The target was the ribosomal processing cysteine protease Prp from Thermoanaerobacteraceae: MIEVKVWRNPQGDIYKFYVKGHAGYDEYGKDIVCAAVSAISQTAVLGIENIKGVKIRKEIEEGNLEVEVKEVLKEEDKIKLQAILETMVLGLKDVASGYSEYVKVEEV

The starting binder was a nanobody: QLQLVESGGGLVQAGGSMRLSCAASGTIAFMVMGWHRQAPGKQRELVAKIILIETKYDDSVKGRFTISRDNTKNTVYLQMNSLKVEDTAVYYCAAYDIFYGDPGYWGQGTQVTVSS

The two are predicted to dock like this:
Amino acid sequence: MIEVKVWRNPQGDIYKFYVKGHAGYDEYGKDIVCAAVSAISQTAVLGIENIKGVKIRKEIEEGNLEVEVKEVLKEEDKIKLQAILETMVLGLKDVASGYSEYVKVEEV
Amino acid sequence: QLQLVESGGGLVQAGGSMRLSCAASGTIAFMVMGWHRQAPGKQRELVAKIILIETKYDDSVKGRFTISRDNTKNTVYLQMNSLKVEDTAVYYCAAYDIFYGDPGYWGQGTQVTVSS
Repeated sequence: MIEVKVWRNPQGDIYKFYVKGHAGYDEYGKDIVCAAVSAISQTAVLGIENIKGVKIRKEIEEGNLEVEVKEVLKEEDKIKLQAILETMVLGLKDVASGYSEYVKVEEV
Repeated sequence: QLQLVESGGGLVQAGGSMRLSCAASGTIAFMVMGWHRQAPGKQRELVAKIILIETKYDDSVKGRFTISRDNTKNTVYLQMNSLKVEDTAVYYCAAYDIFYGDPGYWGQGTQVTVSS
């Protein structure tokens, strides 16, 4: 099972998330659940890394993708960051709704 | 289904350099690509891996080895500098999705022999 956890501050902004575990839906090369989660979460990281005014701590290892927002310089940067993170969460929740035995999304 | 073919191995003097290549039969986008090695009588160990834009190295090779990838050629490279006798091993290319349980694809390996 893949577990997704999302942390929000009192303002509702996402400041931390992780994606952990293994889907176990199908064989290598056929596991559409793994592929979807990988593409959605890794694309979010690419987008965040493209924002100059955002500093993150990240850990990317087998079975673990974790991101924590450390610094956001401008309101403009925060808007971009939250748009990327909210889009990621929507996509992951959509996958979880269709593959609930394999993906779980929890907000903290 | 994804096939990995290593090349570039051989005999090299200590202090020398060598570049390994791993050609994939299909796309390696969003995959974890790695190099592992197995010395005689030892277990296979991770040498270097590349995950998205991040690279990670075993401490024994940090500063001497560089992993890189070219997604347009579906190829991963290992540049090995300042080679030591203890780097002698069969080097394997591996590919897997970050959320699969184990590496899904392995090459057949290429021998690297470092002579003193």

The site comprised the target's helical stretch from C34 to E49, a strand edge and turn from K58 to G63, and a loop carrying H22, Y28 and D31. In the nanobody's CDR3, F99 sat in a largely hydrophobic pocket formed by target I2, V19, V37, S38 and G63, while CDR1 met the helix and CDR2 spanned helix and strand. Numbering is sequential along each chain rather than by an antibody scheme.

All structures and effects described here were predicted by a model, and none was tested in the laboratory. Each design was made from, and compared with, the best so far, called the baseline.

## Design 1

Changing E to Y at position 54, F to Y at position 99 and Y to N at position 100 was computed to be strongly unfavorable. No reliable pose emerged. Binder E54 had formed a salt bridge with target K58, which tyrosine could not replace, and the added hydroxyl at 99 may have been costly to bury.

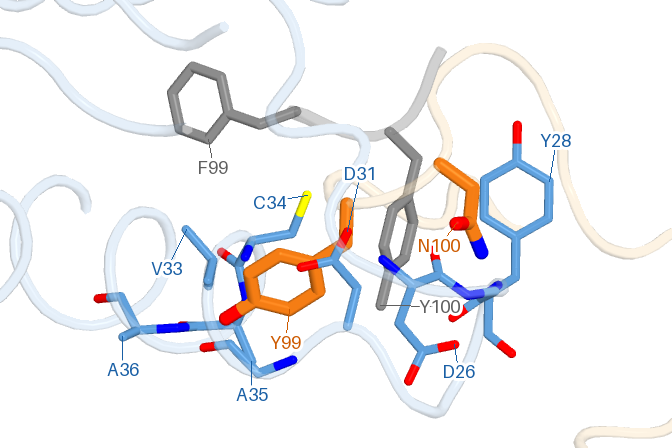
F to Y at position 99 and Y to N at position 100, overlaid on the baseline pose, with old side chains gray, new ones orange and target residues, including Y28 and C34, blue. Here and below, any dashes link polar atoms that lie close in one sampled model; a bond that most other predictions lack is treated as absent in the text.

## Design 2

Next came Y to V at position 96, F to M at position 99 and Y to W at position 100, together computed to be highly unfavorable. The nanobody could not be placed confidently. Valine lacked the hydroxyl for binder Y96's hydrogen bond to target E62, and flexible methionine perhaps filled the pocket less well than a flat ring.

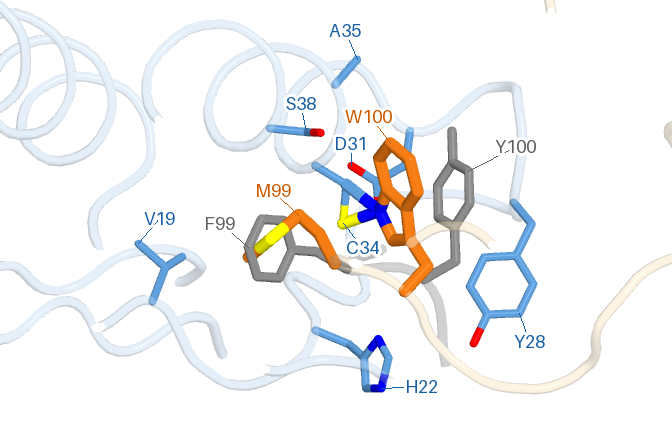
F to M at position 99 and Y to W at position 100, near target V19, Y28 and S38.

## Design 3

A markedly unfavorable effect was computed for K to R at position 49, Y to L at position 100 and P to W at position 103. Binder K49 had paired with target E62, whereas binder P103 had no steady contact. Losing proline may have loosened CDR3, but the pose was too uncertain to tell.

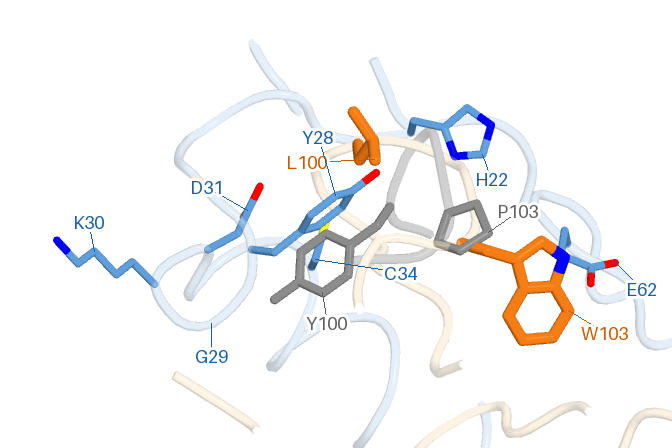
Y to L at position 100 and P to W at position 103, overlaid on the baseline pose near target Y28, D31 and E62.

## Design 4

The mutations E to F at position 54, D to Y at position 97 and P to T at position 103 were computed to be unfavorable, with no dependable pose. The binder's E54 had paired with target K58, and its D97 had hydrogen-bonded to target S38. Bulky rings probably suited these polar contacts poorly.

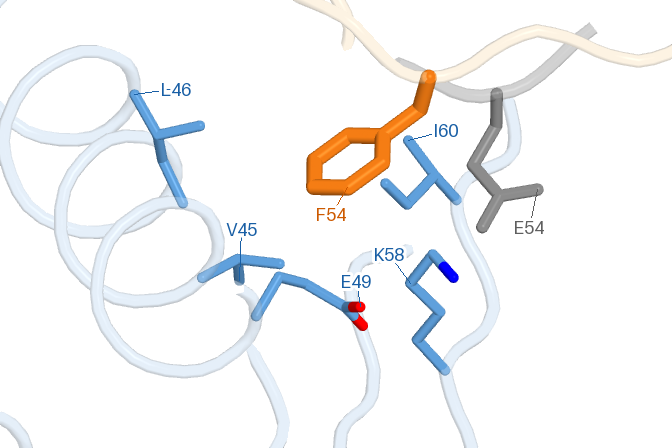
E to F at position 54, near target E49, K58 and I60.

## Design 5

Within CDR3, D to A at position 97, I to L at position 98 and F to L at position 99 were computed to be very unfavorable. The binding geometry was unresolved. Alanine could not supply the side-chain hydrogen bond to target S38, and leucine at 99 may have underfilled the pocket.

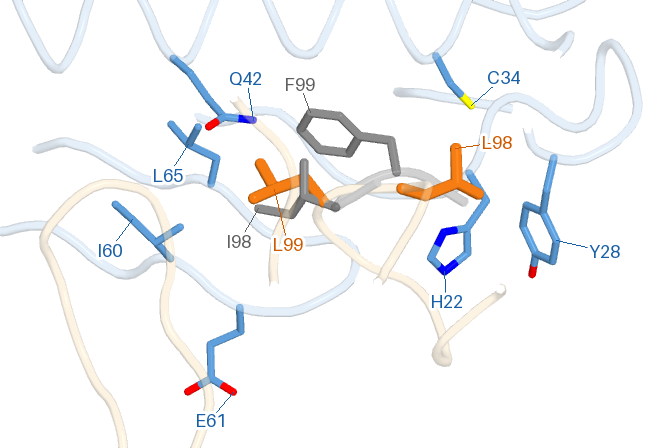
I to L at position 98 and F to L at position 99, overlaid on the baseline pose near target H22, Q42 and I60.

## Design 6

This design combined I to V at position 51, L to F at position 52 and D to L at position 97, and was computed to be strongly unfavorable. Binder I51 had lain against target I60 and E61, and binder L52 against target Q42, V45 and L46. Phenylalanine might have crowded that helix face, though no trustworthy pose was available.

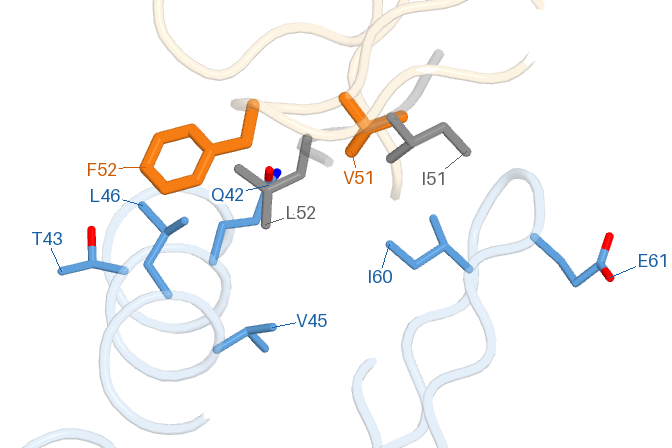
I to V at position 51 and L to F at position 52, near target Q42, L46 and I60.

## Design 7

Together, I to D at position 53, Y to E at position 100 and D to G at position 102 were computed to be favorable, and became the baseline. Where binder I53 had rested on target E49, aspartate formed a salt bridge with target K58, perhaps outweighing repulsion from E49. Binder E100 kept tyrosine's packing partners and added hydrogen bonds involving backbone to target Y28 and G29. Binder G102 only grazed target Y28, and binder Y105 lost contact with it.

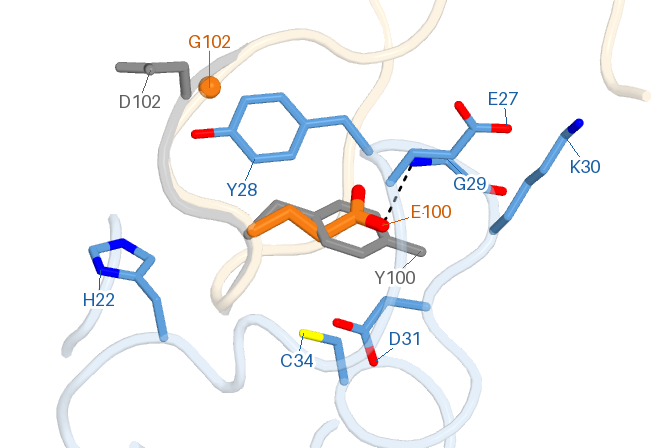
Y to E at position 100 and D to G at position 102, near target Y28, G29 and D31.

## Design 8

The combination of V to I at position 32, I to L at position 98 and E to R at position 100 was computed to be favorable and was carried forward. The longer binder I32 reached target E62, while binder L98 added packing against target Q42 and E61 and kept the backbone bond to G63. This broader packing may have compensated for binder R100 touching only target C34 and binder Y96 releasing target E62.

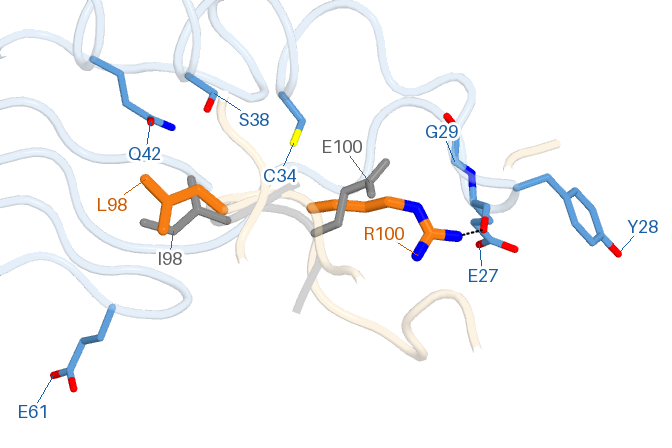
I to L at position 98 and E to R at position 100, near target C34, Q42 and E61.

## Design 9

Introducing F to Q at position 30, L to I at position 52 and L to N at position 98 was computed to be highly unfavorable, leaving no convincing pose. The original side chains had all packed around target Q42. Polar amides at 30 and 98 plausibly weakened this nonpolar cluster.

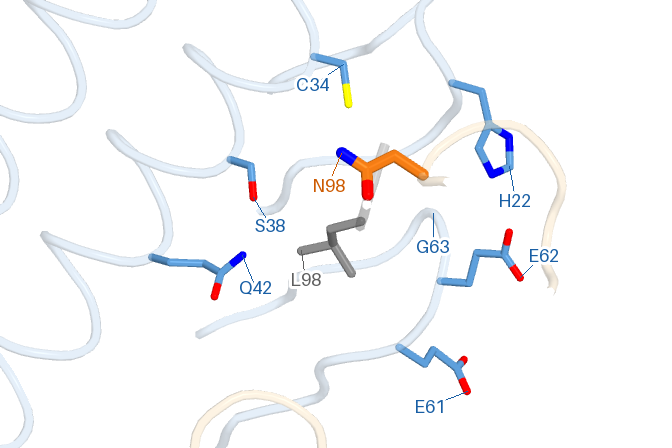
L to N at position 98, overlaid on the baseline pose near target Q42, E61 and G63.

## Design 10

For F to Y at position 30, I to V at position 51 and L to T at position 52, the computed effect was very unfavorable. Binder T52 kept target I60 but lost Q42, V45 and L46, and binder Y30 lost target A39. The salt bridge from binder D53 also disappeared. Threonine was probably too short and polar to span helix and strand.

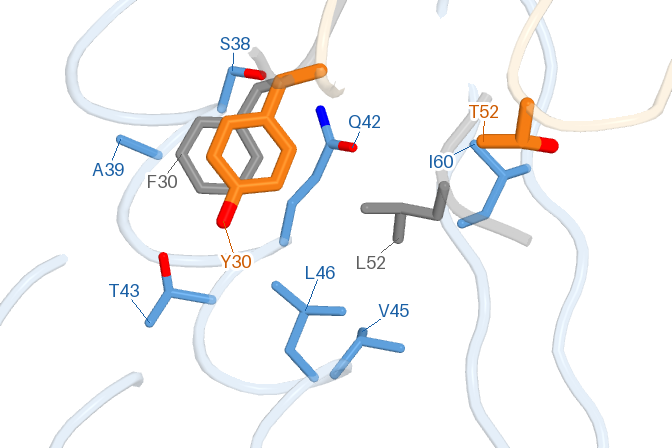
F to Y at position 30 and L to T at position 52, near target A39, Q42 and L46.

## Design 11

The set of F to L at position 30, L to M at position 52 and R to Q at position 100 was computed to be strongly unfavorable. Binder L30 no longer reached target L46, but binder M52 retained leucine's partners and binder Q100 gained target Y28. These modest changes did not explain so large a penalty.

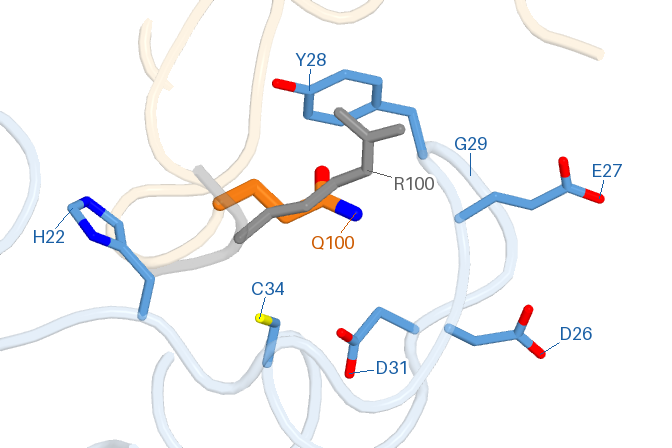
R to Q at position 100, near target Y28 and C34.

## Design 12

With L to Q at position 52, F to E at position 99 and R to T at position 100, the result was computed to be markedly unfavorable. The model settled on no clear pose. Burying a carboxylate among target I2, V19 and V37 would probably be expensive, as would setting glutamine against V45 and L46.

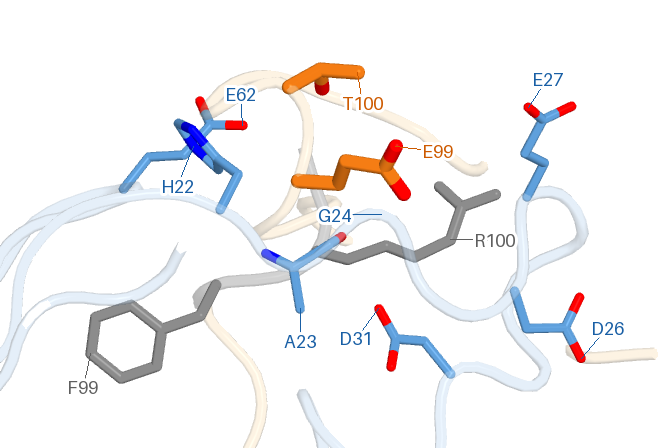
F to E at position 99 and R to T at position 100, overlaid on the baseline pose near target H22, A23 and D31.

## Design 13

Here F to P at position 30, I to V at position 51 and G to R at position 102 were computed to be very unfavorable, and placement was uncertain. Binder F30 had covered target A39, Q42 and L46, with a backbone hydrogen bond to Q42. Proline, lacking both an aromatic ring and a backbone NH, may have disrupted that arrangement.

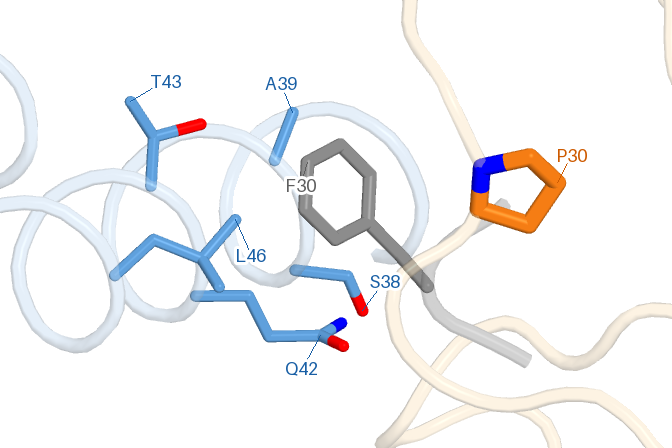
F to P at position 30, near target A39, Q42 and L46.

## Design 14

The aromatic mutations E to Y at position 54, F to W at position 99 and R to F at position 100 were computed to be highly unfavorable. Yet binder W99 reached further, to target K20, C34 and L65, and hydrogen-bonded to S38. Binder Y54 lost the salt bridge to target K58, and binder L52 left target I60. The lost charge or an overfilled pocket could have outweighed the extra contacts.

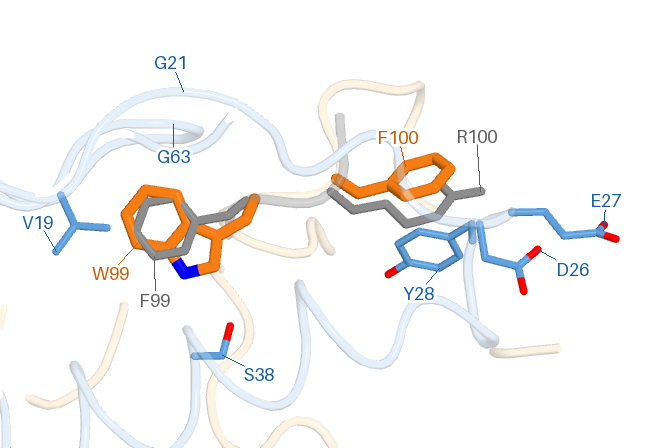
F to W at position 99 and R to F at position 100, near target V19, Y28 and S38.

## Design 15

Trimming I to V at position 51, E to S at position 54 and Y to G at position 96 was computed to be roughly neutral, so the baseline stayed. Binder V51 still met target I60, and binder Y96 had contributed little contact. Serine gave up the salt bridge to target K58, possibly offset by new hydrogen bonds from binder D97 and R100 to target Y28 and D26, respectively.

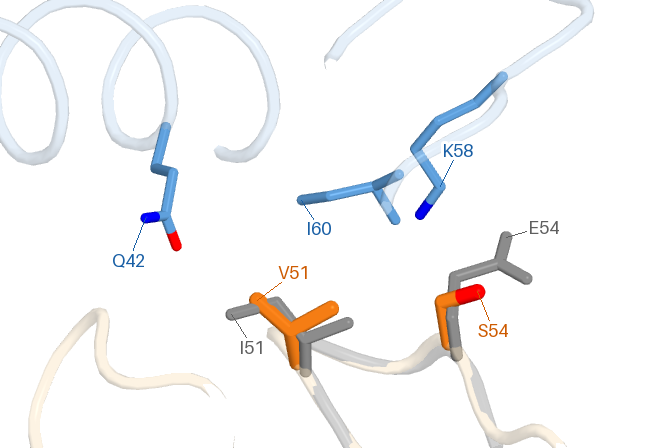
I to V at position 51 and E to S at position 54, near target K58 and I60.

## Design 16

Changing Y to G at position 96, R to M at position 100 and G to P at position 101 was computed to be favorable, giving a new baseline. Binder M100 lay against target Y28 and D31 as well as C34, and binder P101 rested on target H22, which glycine had only brushed. The backbones of binder D97 and G102 gained hydrogen bonds to target Y28. Glycine and proline may together have reshaped CDR3 to fit the target loop.

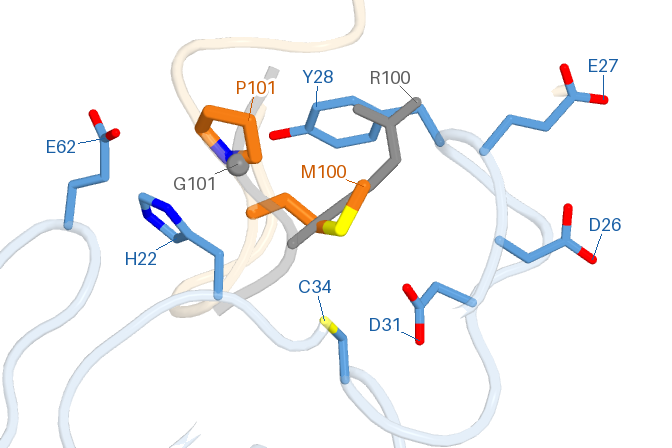
R to M at position 100 and G to P at position 101, near target H22, Y28 and C34.

## Design 17

A strongly unfavorable outcome was computed for L to V at position 52, M to K at position 100 and G to M at position 104. Binder K100 gained a salt bridge with target D31 but left Y28, as did binder D97, while binder M104 made little contact. Binder V52 lost target V45, L46 and I60, suggesting that the charge pair could not repay the lost packing.

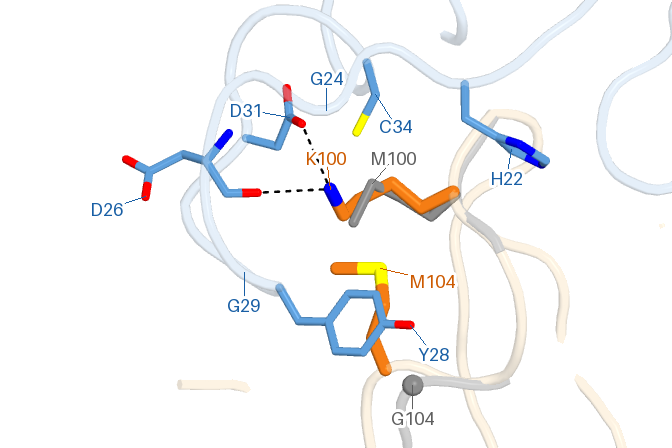
M to K at position 100 and G to M at position 104, near target D26, G29 and D31.

## Design 18

The mutations D to M at position 97, L to Y at position 98 and Y to F at position 105 were computed to be very unfavorable. Binder M97 spread along the target loop, and binder Y98 added hydrogen bonds to the backbone of target E61 and N64. Binder F105 lost the hydrogen bond to target G29, and binder F30 slipped off target L46. Added bulk may have shifted the nanobody, but the contacts gave no clear explanation.

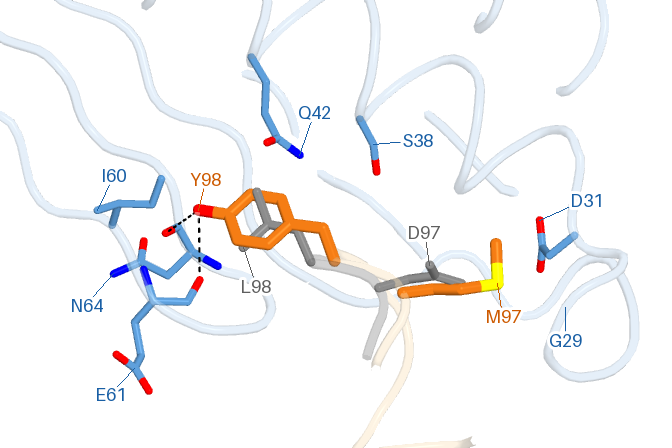
D to M at position 97 and L to Y at position 98, near target D31, Q42 and E61.

## What the predictions favored

Design 16 was the best overall, computed to be far more favorable than the start, with a confidently predicted interface: QLQLVESGGGLVQAGGSMRLSCAASGTIAFMIMGWHRQAPGKQRELVAKIILDETKYDDSVKGRFTISRDNTKNTVYLQMNSLKVEDTAVYYCAAGDLFMPGPGYWGQGTQVTVSS

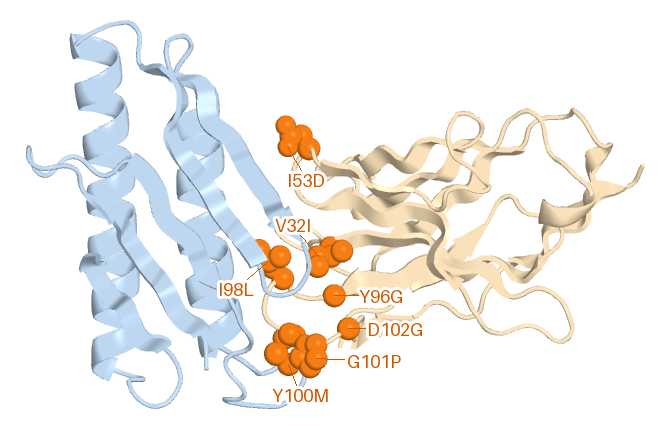
The final complex, with the target pale blue, the binder pale orange and side chains differing from the start as orange spheres.

Its new residues were I32, D53, G96, L98, M100, P101 and G102. Because mutations always came in groups, individual roles remained inferences.

The predictions favored a closely fitted hydrophobic core: binder F99 in the pocket, binder F30 on the helix, and binder L52 and L98 between target Q42 and I60, with L98's backbone bonded to target G63. Around it, they favored acidic CDR2 residues near target K58, although binder E54 appeared replaceable by serine in one combination. Against the target's H22 and Y28 loop they preferred binder M100 and P101, supported by backbone hydrogen bonds, with position 100 accepting varied chemistry.

They argued against resizing the core or making it polar. Every design that replaced binder F30, L52, D97 or F99, or put asparagine or tyrosine at 98, was computed to be unfavorable, even when it gained contacts.